The target is a copper-binding protein of the plastocyanin/azurin family from Burkholderiaceae, possibly a single domain of it. The binder is a nanobody of 113 residues.

Target sequence: MQGHMQTQTQSPNAAVIRNFMFMPMAMTVKAGSTVTWKNLDGEPHTVVNDAGMFRSAALDQNDTYQFRFDKPGIYKIFCGIHPNMKQTITVQ

Starting nanobody: QVQLQESGGGLVQPGGSLRLSCAASGTISSISAMGWYRQAPGKERELVASIYRDGFTFYAESVEGRFTISRDNVKNTLYLQMNSLKPEDTAMYYCRDYFRNSWGQGTQVTVSS

Modelled complex:
Amino acid sequence: MQGHMQTQTQSPNAAVIRNFMFMPMAMTVKAGSTVTWKNLDGEPHTVVNDAGMFRSAALDQNDTYQFRFDKPGIYKIFCGIHPNMKQTITVQ
Amino acid sequence: QVQLQESGGGLVQPGGSLRLSCAASGTISSISAMGWYRQAPGKERELVASIYRDGFTFYAESVEGRFTISRDNVKNTLYLQMNSLKPEDTAMYYCRDYFRNSWGQGTQVTVSS
Repeated sequence: MQGHMQTQTQSPNAAVIRNFMFMPMAMTVKAGSTVTWKNLDGEPHTVVNDAGMFRSAALDQNDTYQFRFDKPGIYKIFCGIHPNMKQTITVQ
Repeated sequence: QVQLQESGGGLVQPGGSLRLSCAASGTISSISAMGWYRQAPGKERELVASIYRDGFTFYAESVEGRFTISRDNVKNTLYLQMNSLKPEDTAMYYCRDYFRNSWGQGTQVTVSS
């Protein structure tokens, strides 16, 4: 699929999980920000940092998870149930 | 497809122990990401414990230190060891395969004095 859809109208600290994807797949937030993920799929998903800094419980539809990013850096995210689902969060 | 069958429930006094089993069968090669849930009368189903492919475990605060989730990948069986049982643990207990989003039929645990 060429290009990403122009559907990223969420707040800068919000992400959703839909259609087995993190949306947006890449986001930038300020240090000290709390990011909220909401699972919109009927399937369960998790939010896991690949360096092991945090892991959510299994999120059912409409469940949310929050994490506060205090330290600048690049954080790689994946779903522990569906490991090919990935996201990058840049904290600056 | 996977079929999940729980067993090991029953009636037990407060402070007692039970071990639940969840046997997975069907067209599967292994179980990798699994959980135990429970539903008490009049309440929504809630997560009790999870185990993931890398061995990471999660426990609800209400059961941490008392319950232990484990699995046997040779037998494709998930376990929940429940110690120091309390009346508030009374519920129907379900196992779930997260990847296949499949549920078992449940096994009743009743803790009463």

The site is formed by target loops, where Pro44, Ala57, Ala58 and Ile81 offer nonpolar surface and Glu43, Arg55 and Asp60 carry charge. Numbering runs sequentially along each chain and follows no antibody scheme. Every structure and effect described here comes from computation, and none has been measured. Each design mutates the working design, the best so far, which at first is the starting nanobody.

## Design 1

The binder gets leucine in place of Asp54 (CDR2) and glutamate in place of Arg96 (CDR3). Asp54 forms a salt bridge with target Arg55, while Arg96 forms one with target Asp60 and touches Pro44. Good idea or bad idea for binding?

Bad idea; predicted binding drops sharply, and no reliable complex emerges. Neither salt bridge can survive, and glutamate probably repels Asp60.

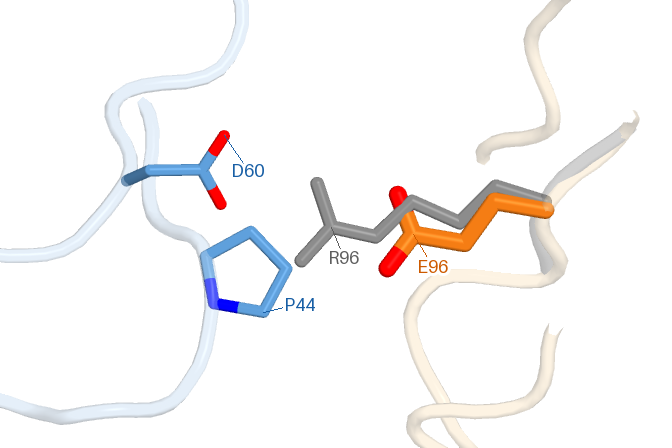
Glutamate in place of Arg96, overlaid on the earlier pose near Pro44 and Asp60, with the old side chain gray, the new one orange and target residues blue. Each close-up shows one of several predicted models, with close polar atoms joined by dashes; only those that persist from model to model count as bonds in the text.

## Design 2

Tyrosine goes in place of both Ile31 (CDR1), which has no stable contact, and Phe99 (CDR3), which lies against target Ile81 and His82. How should this rank against the working design?

Above it in predicted binding, so it becomes the working design. Tyr99 keeps both neighbors and Tyr31 makes no lasting contact, leaving the gain unexplained.

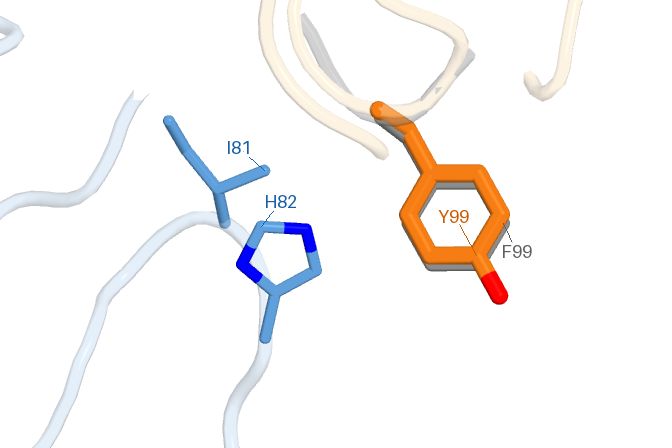
Tyrosine in place of Phe99, with target Ile81 and His82.

## Design 3

In CDR2, arginine goes in place of Phe56, which rests on target Arg55, and leucine in place of Phe58, which meets target Ala57. Is this a stronger or a weaker candidate?

Much weaker, it seems, as modelling finds no convincing complex. An aromatic ring can lie favorably against Arg55, whereas a second positive charge would likely repel it.

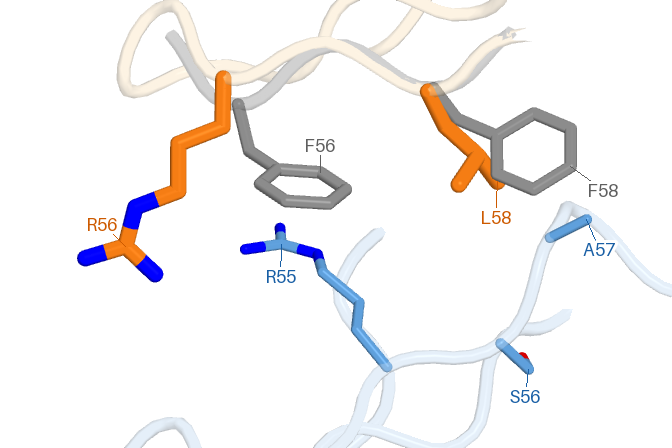
Arginine in place of Phe56 and leucine in place of Phe58, overlaid on the earlier pose near target Arg55, Ser56 and Ala57.

## Design 4

Glutamate goes in place of Asp54, the partner of target Arg55, and leucine in place of Asn101 (CDR3), which touches target Pro44. Could this weaken the interaction?

Yes, greatly, by prediction, and the binding mode becomes uncertain. Glutamate keeps the charge, so either its extra length or the loss of the polar asparagine may be responsible.

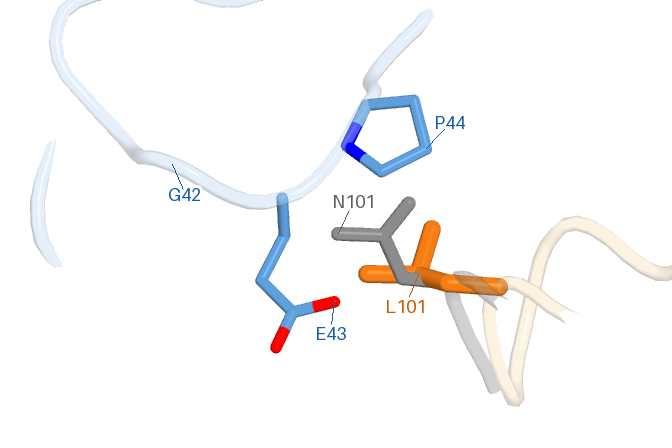
Leucine in place of Asn101, with target Gly42, Glu43 and Pro44.

## Design 5

Threonine goes in place of Asp54, which pairs with target Arg55, and isoleucine in place of Phe58, next to target Ala57. What is the binding outcome?

A large predicted reduction, with no dependable placement on the target. Neutral threonine cannot form the salt bridge, a plausible cause, though isoleucine may contribute.

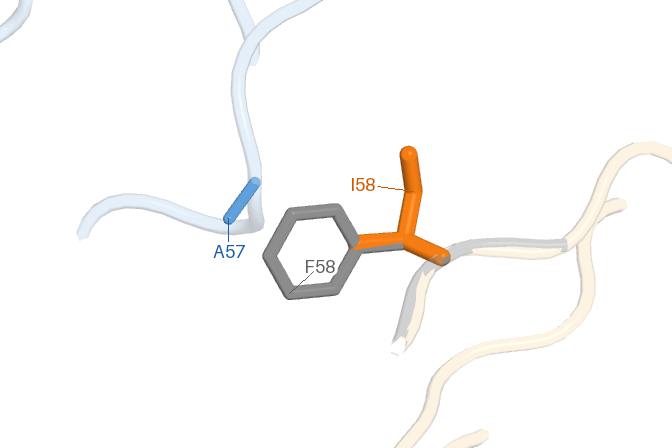
Isoleucine in place of Phe58, overlaid on the earlier pose near target Ala57.

## Design 6

In CDR3, serine goes in place of Tyr98, which covers target Pro44, Ala58 and Ile81, and tryptophan in place of Tyr99, beside Ile81 and His82. Is that a good move for binding?

No; computed binding falls steeply and the complex is unresolved. Serine is probably too small and polar for that nonpolar patch, and tryptophan may crowd its neighbors.

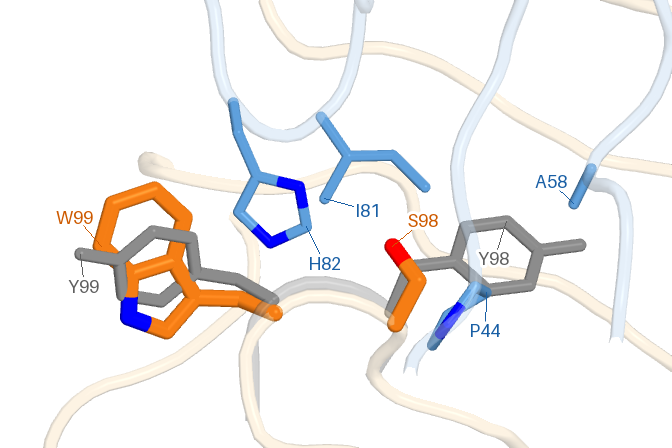
Serine in place of Tyr98 and tryptophan in place of Tyr99, overlaid on the earlier pose near target Pro44, Ala58, Ile81 and His82.

## Design 7

Glutamine goes in place of Asp54, paired with target Arg55, and leucine in place of Tyr98, on target Pro44, Ala58 and Ile81. Where should this rank?

Far below the working design in predicted binding, with no trustworthy pose. Leucine stays nonpolar, so suspicion falls mainly on glutamine, which lacks the charge for a salt bridge.

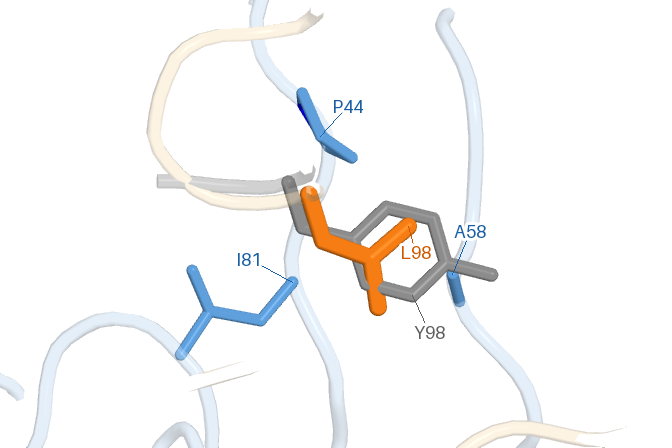
Leucine in place of Tyr98, with target Pro44, Ala58 and Ile81.

## Design 8

Leucine goes in place of Tyr99, against target Ile81 and His82, and serine in place of Asn101, against target Pro44. Does this make a stronger or a weaker candidate?

A far weaker one, by prediction, that finds no clear position. Both side chains shrink, which may loosen CDR3's hold.

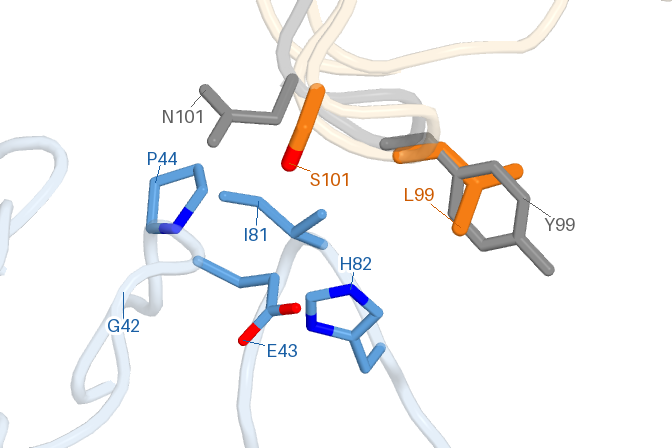
Leucine in place of Tyr99 and serine in place of Asn101, with target Glu43, Pro44, Ile81 and His82.

## Design 9

Leucine goes in place of Ala33 (CDR1), which only grazes target Ile81, and tyrosine in place of Phe56, on target Arg55. Could this weaken the interaction?

Unlikely; it is predicted to strengthen it, and this becomes the working design. Leu33 reaches target Ala58 and Ile81, plausibly filling a nonpolar gap, while Tyr56 stays on Arg55. The binder's Tyr52 trades its hydrogen bond to the Ala58 backbone for bonds to target Thr46 and the Ser56 backbone, and gains contact with Val48. Neither mutation can be credited alone.

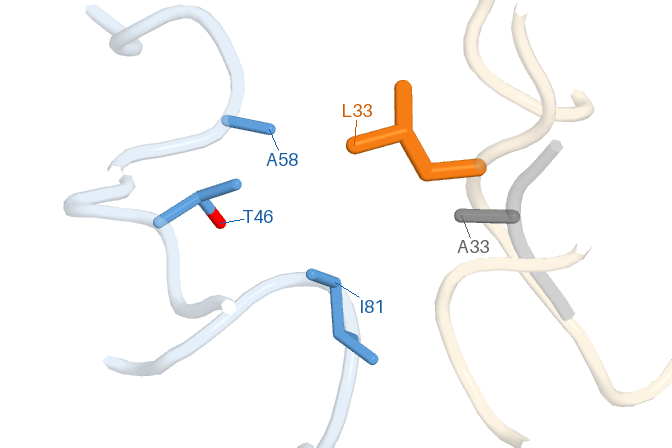
Leucine in place of Ala33, with target Thr46, Ala58 and Ile81.

## Design 10

Tryptophan goes in place of both Leu33 and Tyr98. Each touches target Ala58 and Ile81, and Tyr98 also meets Pro44. What happens to binding?

A steep computed reduction, without a credible complex. Two bulky double rings probably overfill the same patch.

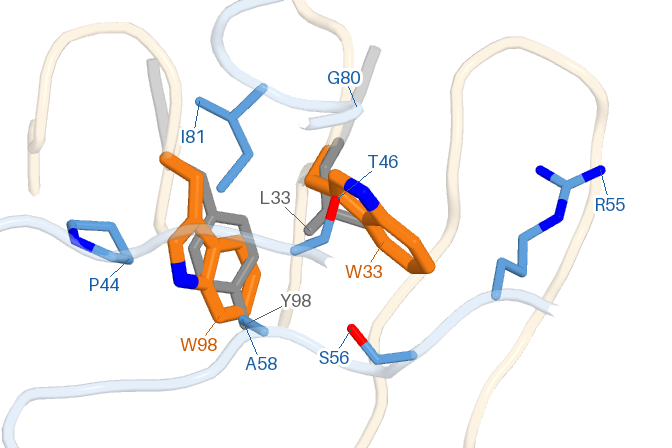
Tryptophan in place of Leu33 and Tyr98, overlaid on the earlier pose near target Pro44, Ala58 and Ile81.

## Design 11

Isoleucine goes in place of Phe58, now spanning target Arg55, Ser56 and Ala57, and aspartate in place of Asn101, on target Pro44. Good idea or bad idea?

Bad idea; predicted binding drops, though the complex holds. Ile58 touches only Ala57, and Asp101 still meets Pro44. The new negative charge may sit poorly near target Glu43, but the two mutations cannot be separated.

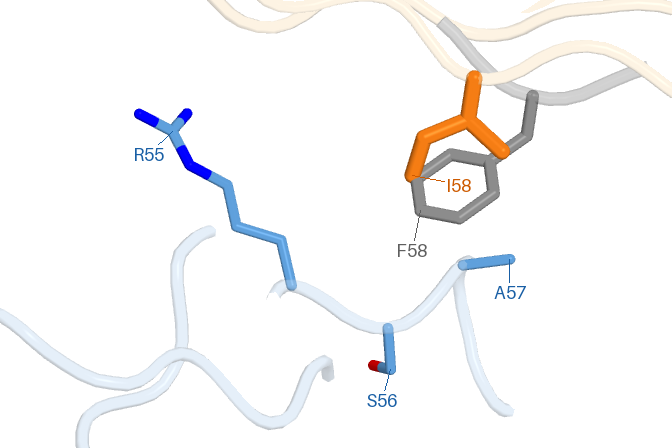
Isoleucine in place of Phe58, with target Arg55, Ser56 and Ala57.

## Design 12

Tryptophan goes in place of Asp54, the partner of target Arg55, and asparagine in place of Tyr99, on target Ile81 and His82. How should this rank against the working design?

Far below it, with no settled binding mode predicted. Losing the salt bridge and the ring over Ile81 could each be costly.

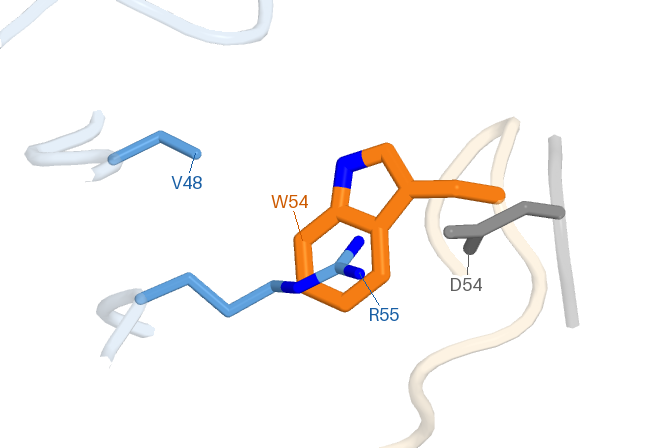
Tryptophan in place of Asp54, overlaid on the earlier pose near target Val48 and Arg55.

## Design 13

Asparagine goes in place of Ser50 (CDR2), which makes no lasting contact, and leucine in place of Tyr98, on target Pro44, Ala58 and Ile81. Stronger or weaker as a candidate?

Stronger, the prediction suggests, and it becomes the working design. Asn50 adds a hydrogen bond to the Ala58 backbone, a possible source of the gain. Leu98 keeps all three contacts, although the binder's Tyr99 loses target His82. Leucine's fit here suggests that glutamine was the trouble in design 7.

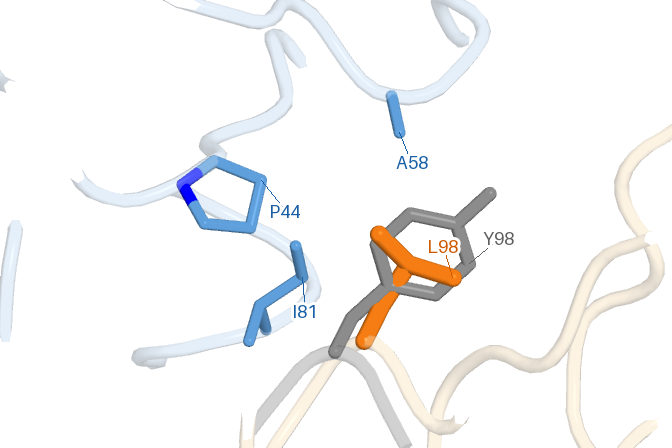
Leucine in place of Tyr98, with target Pro44, Ala58 and Ile81.

## Design 14

Arginine goes in place of Tyr52 (CDR2) and threonine in place of Tyr99, which rests on target Ile81. Tyr52 hydrogen-bonds to target Thr46 and the Ser56 backbone and touches Val48 and Arg55. Could this weaken the interaction?

Yes, severely, in a prediction that yields no reliable pose. Arginine probably disrupts that network and repels Arg55, while threonine offers Ile81 less surface.

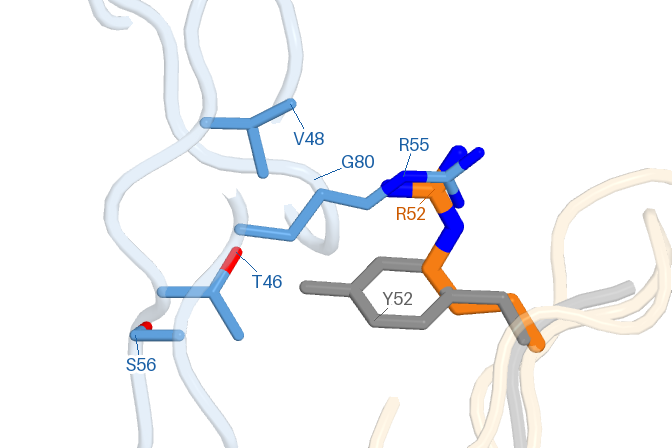
Arginine in place of Tyr52, overlaid on the earlier pose near target Thr46, Val48, Arg55 and Ser56.

## Design 15

Glycine goes in place of Asp54 and asparagine in place of Tyr56. Both old residues engage target Arg55. What is the outcome for binding?

A large expected reduction, with the complex left uncertain. Arg55 loses a countercharge and an aromatic neighbor together, which likely unseats CDR2.

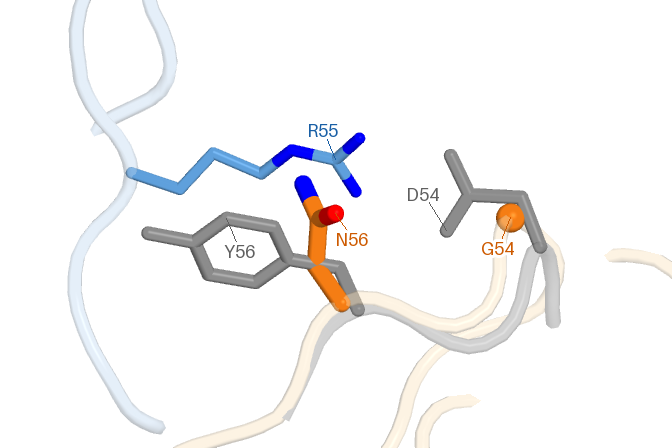
Glycine in place of Asp54 and asparagine in place of Tyr56, overlaid on the earlier pose near target Arg55.

## Design 16

Alanine goes in place of Thr57 (CDR2), which has no stable contact, and valine in place of Phe58, now touching only target Ala57. Is this a good idea for binding?

Yes; predicted affinity rises, and this becomes the working design. Val58 keeps the contact with target Ala57, so a ring seems unnecessary there, and the binder's new alanine makes no steady contact. The contacts do not explain the gain.

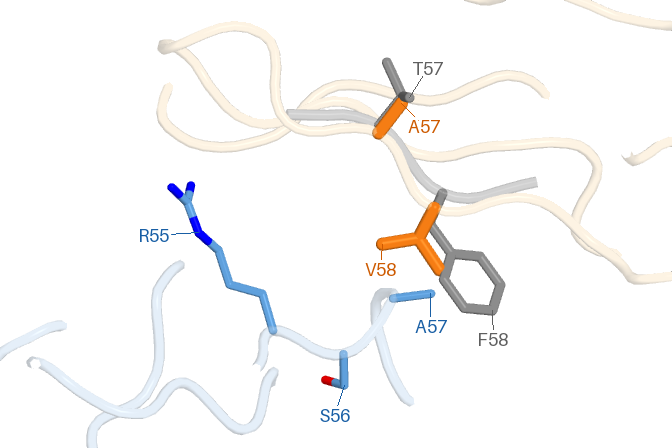
Alanine in place of Thr57 and valine in place of Phe58, with target Arg55, Ser56 and Ala57.

## Design 17

Aspartate goes in place of Ser32 (CDR1), which lacks a regular contact, and methionine in place of Arg96, paired with target Asp60. Where should this rank?

Far below the working design in computed binding, with no convincing complex. Methionine is long but uncharged, so the missing salt bridge is the likelier cause.

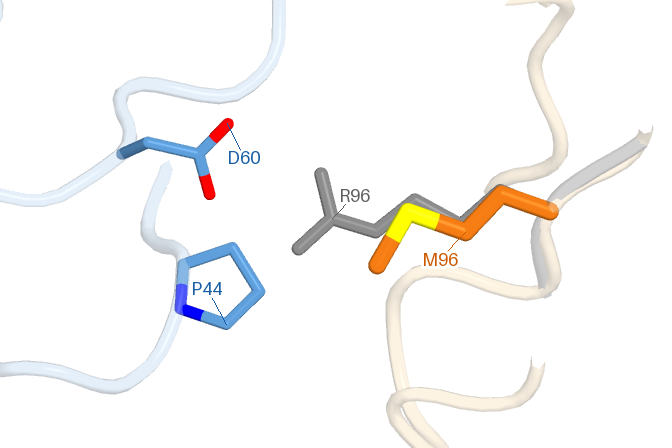
Methionine in place of Arg96, overlaid on the earlier pose near target Pro44 and Asp60.

## Design 18

Phenylalanine goes in place of Tyr52, which hydrogen-bonds to target Thr46 and Ser56 and touches Val48 and Arg55. Threonine goes in place of Tyr56, also on Arg55. Is the candidate stronger or weaker?

Much weaker, by prediction, although a complex still forms. Phe52 touches Thr46, Val48, Arg55 and Gly80 but loses both hydrogen bonds. Thr56 still meets Arg55, and the binder's Tyr99 regains target His82. Those contacts apparently cannot make up for the missing hydroxyl at 52, the missing ring at 56, or both.

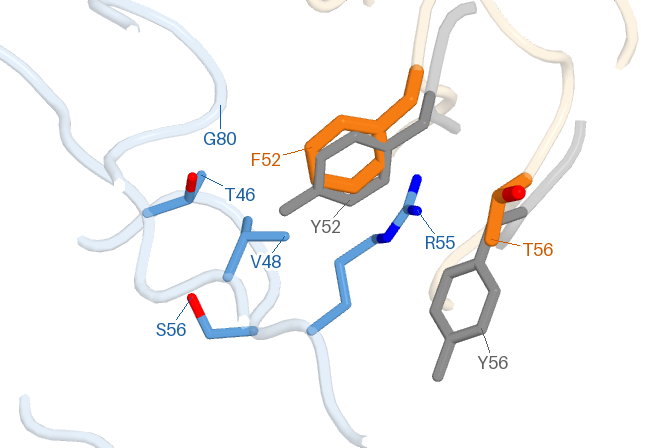
Phenylalanine in place of Tyr52 and threonine in place of Tyr56, with target Thr46, Val48, Arg55, Ser56 and Gly80.

## The overall result

Design 16 is the best, with a confidently modelled interface and predicted binding far above the start. It carries Tyr31, Leu33, Asn50, Tyr56, Ala57, Val58, Leu98 and Tyr99.

Final nanobody: QVQLQESGGGLVQPGGSLRLSCAASGTISSYSLMGWYRQAPGKERELVANIYRDGYAVYAESVEGRFTISRDNVKNTLYLQMNSLKPEDTAMYYCRDLYRNSWGQGTQVTVSS

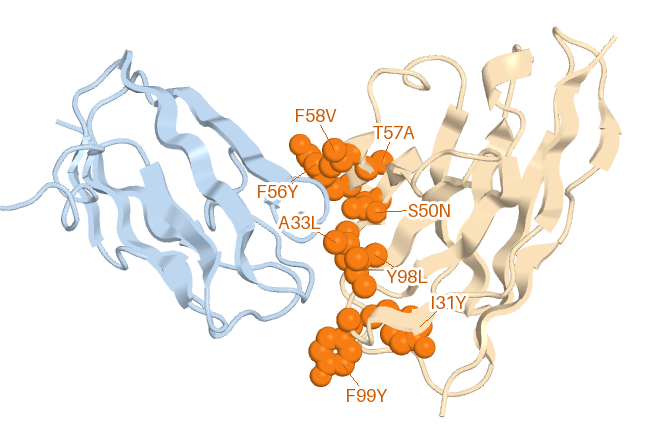
The final complex, with the target pale blue, the binder pale orange and side chains that differ from the start as orange spheres.

## What this target wants

Mutations always came in pairs, so preferences at single positions are inferences. The predictions favor two salt bridges, from binder Asp54 to target Arg55 and from binder Arg96 to target Asp60. Every design altering either fares far worse, even with glutamate at 54.

Elsewhere in CDR2, they favor Tyr52 for hydrogen bonds to target Thr46 and Ser56, an aromatic residue at 56 against Arg55, Asn50 reaching the Ala58 backbone, and compact Val58 against target Ala57. The target's nonpolar patch of Pro44, Ala58 and Ile81 suits leucines at binder positions 33 and 98, flanked by aromatic Tyr99 and neutral Asn101.

The predictions argue against adding positive charge beside target Arg55 or negative charge near Asp60 and perhaps Glu43. They also disfavor crowding the nonpolar patch with tryptophan, or putting small polar side chains at binder positions 56, 98 and 99.